# Supplementary Note: Side-Chain Replacements in a Minibinder Against a Halomonas Thioesterase Domain-Containing Protein

## The starting design and how it sits

The target is a thioesterase domain-containing protein from unclassified Halomonas, possibly one domain of a longer chain. The binder is a 94-residue minibinder.

Target sequence: MAVNLNINYRLAAVAGDDLEVQTRLAELGSRSARMHQEIRRVRDDKLVVDADLTFVLLDVKANRPLAIDGELRTLLEPLVLEG

Starting design: SIFTGRFRLVEKNGKIYIEPIGPSPRSKADQYFQKLQQIEVALYLLQQGKKQGDEELIEQALELLEELLEELEELSGDDEEISIEINISDDDDN

In silico complex, binder last:
């Protein structure tokens, strides 16, 4: 499986660590959304991960993408940020 | 806005948990973001396991991902047969 990761592996986090994750909805398309996420280790505020994720809703029976609409779209649209 | 979450990595009985720190999310959107954040942490753990050759960490991270994806699908709708597929892309892979 090809996974496209734009992650900077700067520092390792271990069990016992606290992590702070900041998430932005970078794009909201008709059938997909792209998220930008940053993970920082709380004890020294160092950046651990800087990643983009894209997710798609699928109709399992049809094996086809579903539109992001209705209540879900109403919840997500205000979260799209310019900065 | 930026959604910020805090989590503690905890190991119990050979299983790793990504435990949220702070108040429970108030809105459905916040619940979505918290779950997506946990998924990203689990993906990070998977990559760490692969990088370190740690087969146990790889298995733990995959189990976490499966559970988190199921929980995310439940947030989408309990009465529908909808699966959520997350694609992680690297621009240099072509």
């Amino acid at each position: 499986m090809a996974v496209n990761l734009n992650i900077n592996y700067r520092l390792a986090a271990v069990a016992g660590d606290d992590l702070e994750v900041q998430t932005r909805l970078a794009e909201l398309g008709s059938r997909s959304a792209r998220m930008h996420q940053e993970i920082r280790r709380v004890r020294d505020d160092k950046l651990v991960v800087d990643a983009d994720l894209t997710f798609v809703l699928l109709d399992v029976k049809a094996n086809r993408p579903l539109a992001i609409d209705g209540e879900l779209r109403t919840l997500l649209e205000p979260l799209v940020l310019e900065g | 806005s930026i959604f910020t979450g805090r989590f503690r990595l905890v190991e119990k009985n050979g299983k790793i948990y990504i435990e949220p720190i702070g108040p429970s999310p108030r809105s459905k959107a916040d619940q979505y973001f918290q779950k997506l954040q946990q998924i990203e942490v689990a993906l990070y753990l998977l990559q760490q396991g692969k990088k370190q050759g740690d087969e146990e960490l790889i298995e733990q991270a995959l189990e976490l991902l499966e559970e988190l994806l199921e929980e995310l699908e439940e947030l989408s709708g309990d009465d529908e047969e909808i699966s959520i597929e997350i694609n992680i892309s690297d621009d240099d892979d072509n």

All structures here are models, and every gain, loss or lack of change in binding is a computed estimate, not a measurement.

The starting design meets the target along two edges and one helix. Its first strand pairs backbone to backbone with the target: binder Phe3 with target Thr23, Gly5 with Val21, Phe7 with Leu19, and Leu9 with Gly16 and Asp17. Binder Arg6 and Arg8 form salt bridges with target Glu20 and Asp18. Helix 1 lays Phe33, Leu36, Gln37 and Tyr44 over the target's sheet, and the third strand, around Ser83 and Glu85, pairs with target Leu58 and Val56. Each design below alters the current parent, which is the best design so far.

## First strand, helix 1 and the C-terminal tail

Here Phe3Tyr/Asp90Glu is examined. Binding to the target is predicted to be unaffected by it, and the parent stays. Phe3 bonds through its backbone to target Thr23, and Tyr3 does the same. In the tail, Asp90 rests on target Leu5, whereas Glu90 only grazes Tyr9. Several third-strand contacts, including the Ser83 backbone bond to Leu58, also disappear. The shared backbone bond probably explains why position 3 accepts either aromatic ring.

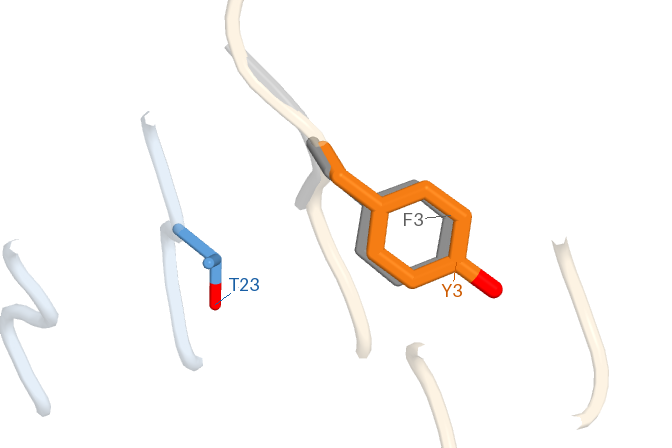
Close-up of Phe3Tyr, with the old side chain in gray, the new one in orange and target Thr23 in blue. In every panel, a dashed line is a polar contact in that particular model; the text follows the consensus of the predictions, so the two can differ.

The Tyr32Phe/Phe33Trp mutation is predicted to spare affinity for the target, so the parent is retained. Tyr32 has no steady contact, while Phe32 reaches target Leu72 and Leu75. Phe33 lies against Met35, Leu76 and Leu79; Trp33 keeps all three and adds Thr23. Elsewhere, binder Leu36 loses Phe55 and Ile82 loses Leu66. The added aromatic contact may simply be offset by these losses.

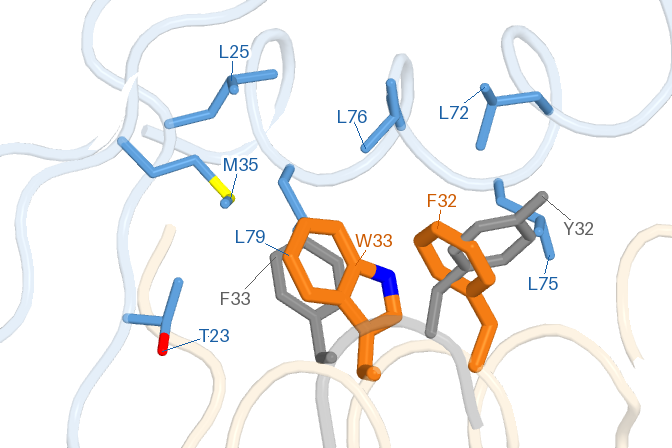
Close-up of Tyr32Phe/Phe33Trp beside target Thr23, Met35, Leu72, Leu75, Leu76 and Leu79.

The Glu85Ile/Asp90Asn variant is predicted to bind as strongly as the parent, which is kept. Glu85 pairs its backbone with target Val56 and sets its side chain against Leu58, and Ile85 preserves both contacts. Asn90 trades Leu5 for Ala51 and gains a side-chain hydrogen bond to the backbone of Asp50. That new polar contact in the tail appears to add little.

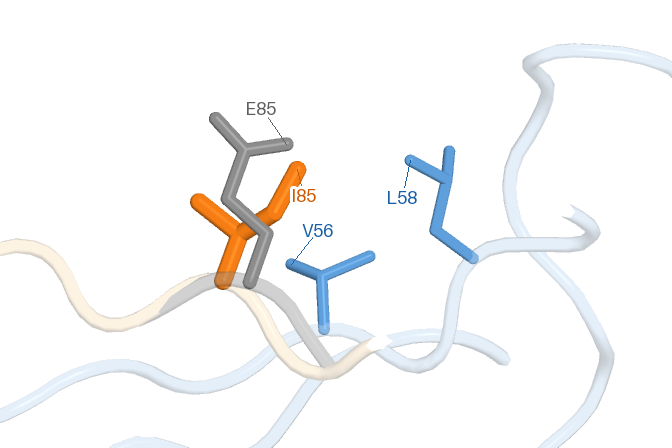
Close-up of Glu85Ile against target Val56 and Leu58.

## Helix 1 and the third strand

For this binder, Phe33Met/Glu40Thr is predicted to help binding, and it becomes the new parent. Met33 touches target Thr23, Met35, Leu75 and Leu76, giving up the Leu79 contact of Phe33. Glu40 lies against Gln37 and Ile39; Thr40 stays on Gln37, adds a hydrogen bond to it and leaves Ile39. Nearby, binder Phe3 gains Leu75 and Leu79, and Ala29 gains Glu71. A slimmer nonpolar side chain at 33 may leave room for Phe3, but the two replacements arrive together and their shares cannot be separated.

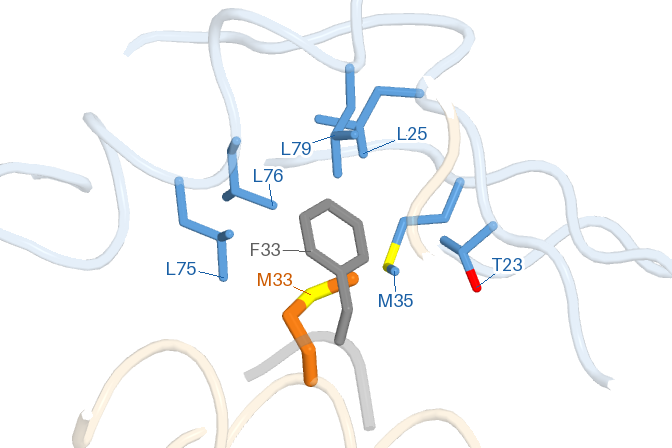
Close-up of Phe33Met among target Thr23, Met35, Leu75, Leu76 and Leu79.

Binding-wise, the Ser83Glu variant is predicted to be unchanged, and the parent stands. In this parent, Ser83 on the third strand pairs its backbone with target Val56. Glu83 keeps that bond and lays its longer side chain on Leu58. A charged group probably gains little from a nonpolar neighbor.

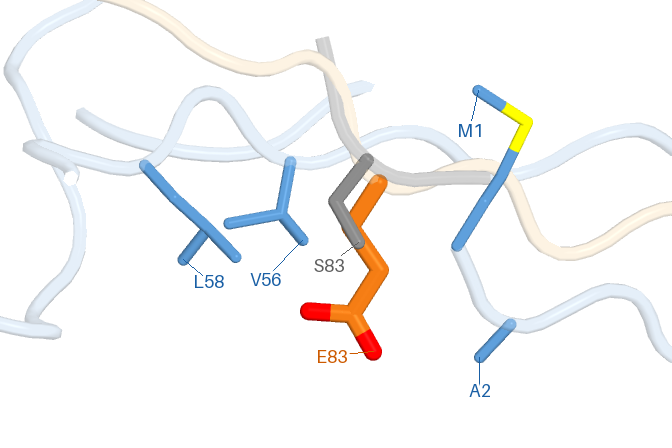
Close-up of Ser83Glu near target Met1, Ala2, Val56 and Leu58.

## The ends of the first strand and the late loop

Here Leu9His is examined. Binding to the target is predicted to be neither enhanced nor diminished by it, and the parent remains. Leu9, at the far end of the first strand, lies on target Val14 and Leu19 while its backbone bonds to Gly16 and Asp17. His9 keeps the backbone bonds and Val14, exchanges Leu19 for Ala15, and adds side-chain hydrogen bonds to the backbones of Val14 and Ala15. The polar gains may roughly balance the lost nonpolar contact.

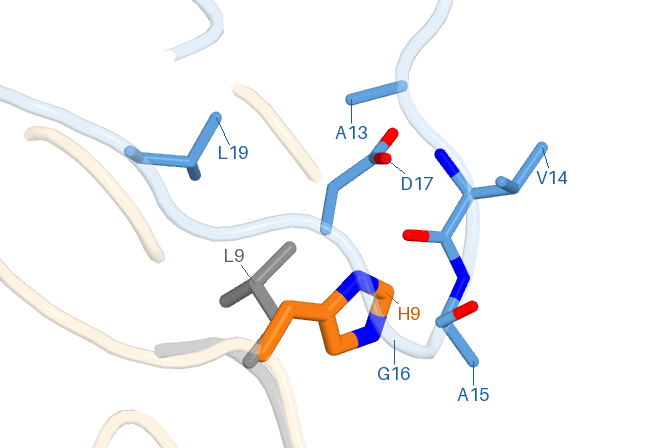
Close-up of Leu9His with target Ala13, Val14, Ala15, Gly16, Asp17 and Leu19.

The Ile86Gln mutation is predicted to leave affinity for the target intact, with no change of parent. Ile86, in the loop after the third strand, has no steady contact in this parent, and Gln86 merely skims target Asp52 and Leu53. With so little contact on either side of the exchange, a neutral result is unsurprising.

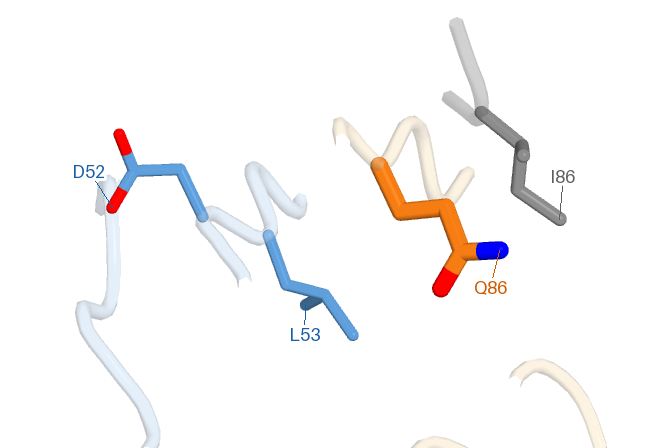
Close-up of Ile86Gln near target Asp52 and Leu53, with the old binder laid onto the new pose.

The Thr4Asn variant is predicted to bind about as strongly, and the parent is unchanged. Thr4, on the first strand, sits against target Glu20. Asn4 makes only light contact with Glu20, Val21 and Gln22, and binder Arg6 loses its packing against Glu20. Both side chains are small and polar, which may be why the exchange matters little.

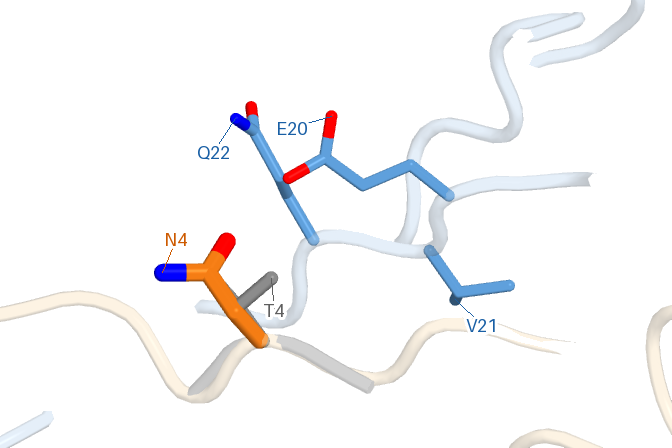
Close-up of Thr4Asn beside target Glu20, Val21 and Gln22.

## The core of the helix and the first strand

For this binder, Gln37Trp is predicted to hinder binding, and the parent is kept. Gln37, on helix 1, hydrogen-bonds through its side chain to target Thr23 and to the backbone of Val21, which it also touches. Trp37 retains the Thr23 bond and the Val21 contact but loses the bond to the Val21 backbone, and binder Leu36 loses Phe55. Tryptophan is bulkier than glutamine and has less capacity for hydrogen bonding, a likely reason for the poorer result.

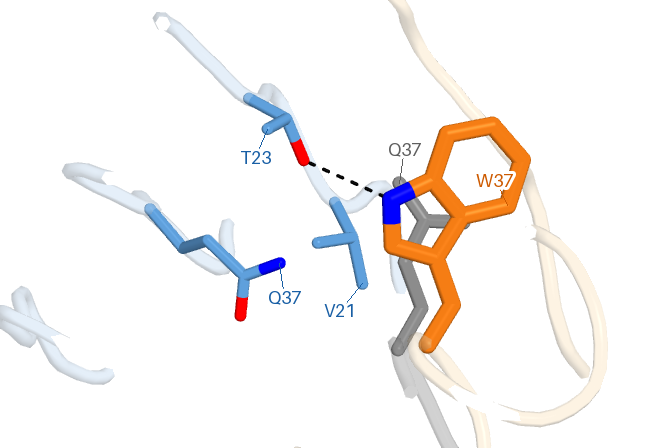
Close-up of Gln37Trp with target Val21, Thr23 and Gln37.

Binding-wise, the Phe3Val/Leu9Ala variant is predicted to be impaired, so the parent stays. Val3 keeps the backbone bond to target Thr23 and the contact with Leu79 but loses Leu75. Ala9 only brushes Ala15, Gly16 and Asp17, without the backbone pairing or the Val14 and Leu19 contacts of Leu9. Binder Gln37 also loses its bond to the Val21 backbone. Both replacements remove nonpolar bulk, a plausible cause, though the design does not show which matters more.

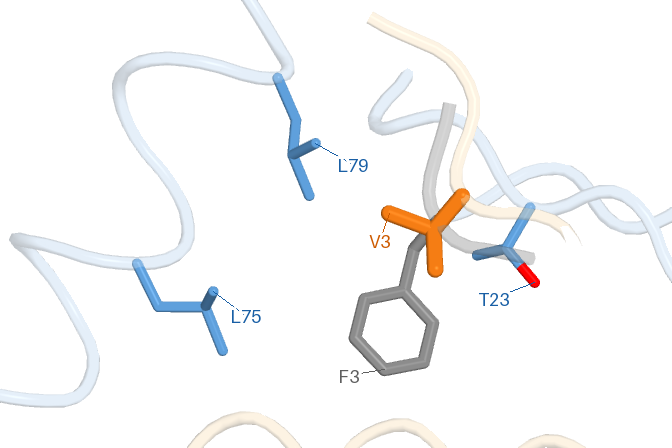
Close-up of Phe3Val near target Thr23, Leu75 and Leu79.

Here Glu11Asp is examined. Binding to the target is predicted to be unaffected by it, and the parent carries on. Both side chains only graze target Ala15, just past the paired part of the first strand. Binder Ser89 gains a backbone bond to Leu5, with no evident benefit. The charge is the same and the contact slight, so little should change.

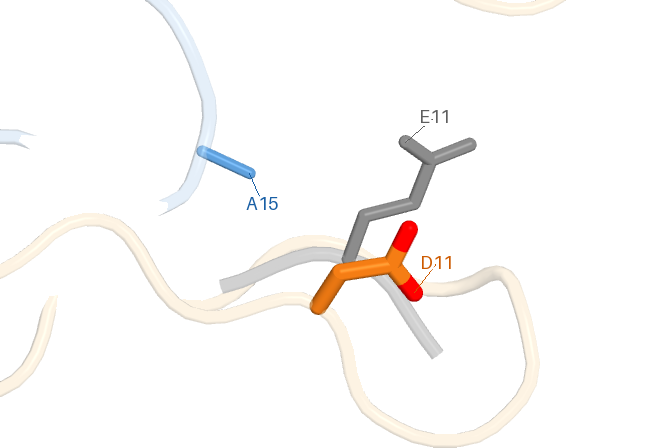
Close-up of Glu11Asp beside target Ala15.

The Leu36Phe mutation is predicted neither to boost nor to compromise affinity for the target, and the parent is retained. Leu36, on helix 1, touches target Met35 and Phe55; Phe36 holds Met35 but drops Phe55. Around it, binder Met33 gains Leu79, while Phe3 loses Leu75 and Ala29 loses Glu71. One nonpolar side chain seems able to stand in for the other here.

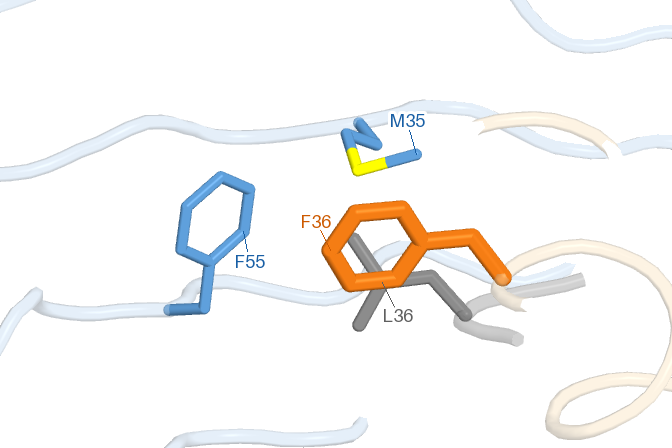
Close-up of Leu36Phe against target Met35 and Phe55.

The Leu9Trp variant is predicted to bind more strongly, and it becomes the new parent. Trp9 preserves the backbone bonds to target Gly16 and Asp17. Its side chain stays on Val14, adds Ala13 and Ala15, and gives up Leu19. Binder Glu11 now packs against Ala15 and Gln47 against Ile7 and Tyr9, although Met33 loses Met35. As the only replacement, it can take the credit for the predicted gain: a large aromatic side chain probably covers this nonpolar patch better than leucine or the smaller, more polar histidine.

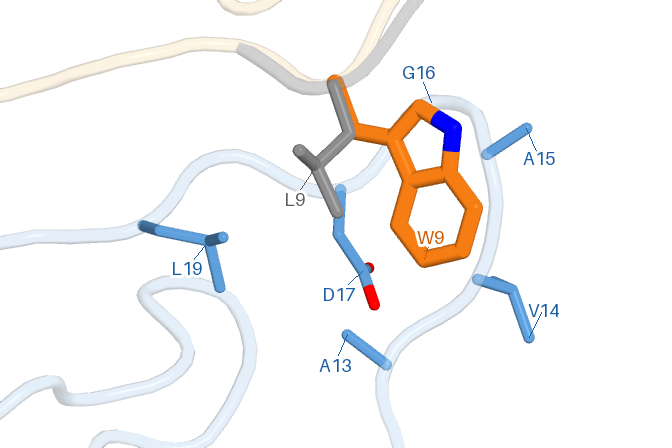
Close-up of Leu9Trp over target Ala13, Val14, Ala15, Gly16, Asp17 and Leu19.

## The tail, the third strand and the N-terminal loop

For this binder, Asp90Met is predicted to be binding-neutral, and the parent stays. Asp90 now only grazes target Ile7, and Met90 finds no steady partner. Binder Glu11 loses Ala15 and Leu36 loses Phe55. Nonpolar character probably brings little where the side chain does not settle on the target.

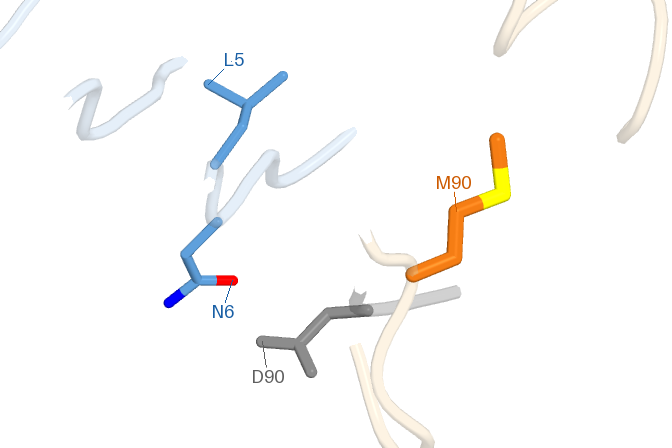
Close-up of Asp90Met near target Leu5 and Asn6.

Binding-wise, the Glu85Leu variant is predicted to be unchanged, and the parent holds. In this parent, Glu85 lightly touches target Met1 and Val3, while Leu85 packs against Met1. Binder Ser1 gains a side-chain hydrogen bond to the backbone of Pro78, and Leu36 loses Phe55. The local nonpolar gain may be cancelled by the loss elsewhere.

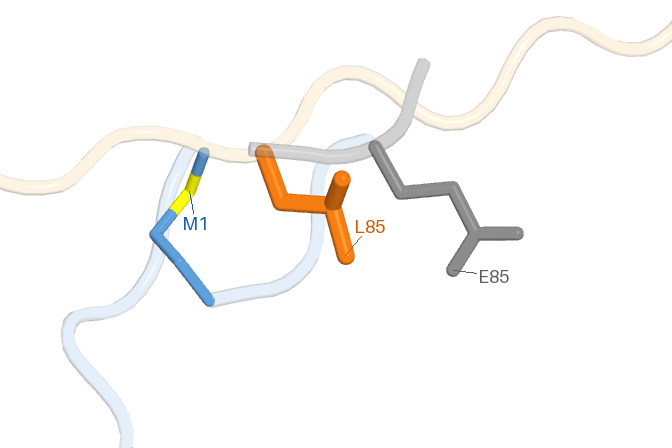
Close-up of Glu85Leu beside target Met1, with the old binder laid onto the new pose.

Here Ile2Ala is examined. Binding to the target is predicted to be enhanced by it, and it becomes the parent. Ile2, in the loop before the first strand, touches target Gln22 and Arg24; Ala2 keeps only Arg24. The contacts alone do not explain a gain. One possibility is that a bulky nonpolar side chain is poorly suited to these polar neighbors.

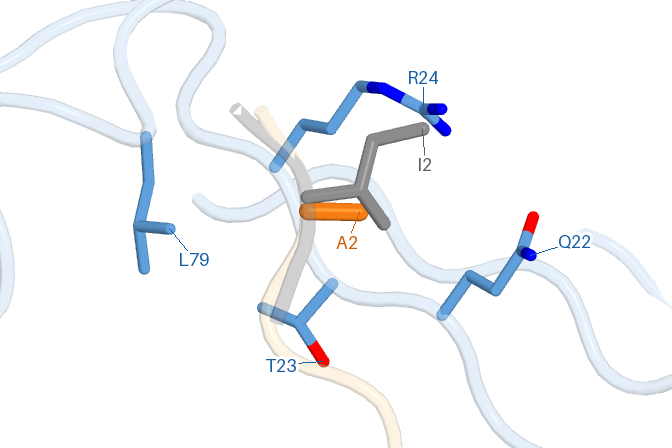
Close-up of Ile2Ala near target Gln22, Thr23, Arg24 and Leu79.

## The finished design

The best design overall combines Ile2Ala, Leu9Trp and Phe33Met/Glu40Thr. It is predicted to bind far better than the starting design, and its modelled interface is confident.

Final design: SAFTGRFRWVEKNGKIYIEPIGPSPRSKADQYMQKLQQITVALYLLQQGKKQGDEELIEQALELLEELLEELEELSGDDEEISIEINISDDDDN

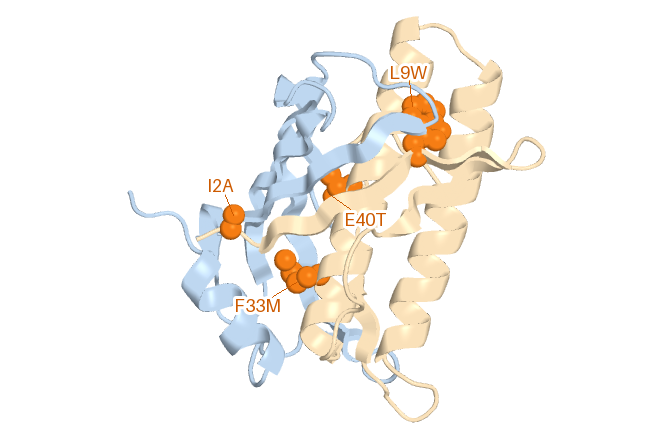
The whole final complex, with the target in pale blue, the binder in pale orange and the side chains that differ from the start as orange spheres.

## What this target wants from a binder

The predictions favor a first strand that pairs with the target from Thr23 to Gly16. At binder position 9, they favor a large aromatic side chain over target Ala13, Val14 and Ala15: tryptophan is predicted to improve on leucine, while histidine only matches it. Position 3 accepts phenylalanine or tyrosine. Shrinking positions 3 and 9 together is best avoided, though which one causes the predicted loss is unresolved. Arg6 and Arg8 answer the target's acidic Glu20 and Asp18, a sensible match of charge that remains untested.

On helix 1, position 33 wants a nonpolar side chain facing target Leu75 and Leu76. Methionine is favored there, but it was examined only in company with threonine at 40, beside target Gln37. Position 36 takes leucine or phenylalanine. Position 37 is best left as glutamine, which bonds to both Thr23 and the Val21 backbone; tryptophan is predicted to cost affinity.

At position 2, small alanine is favored over isoleucine, for reasons the contacts leave open. Positions 4, 11, 83, 85, 86 and 90 tolerate every replacement examined, so they offer freedom but little predicted gain. A new contact at the rim is not by itself a sign of tighter predicted binding.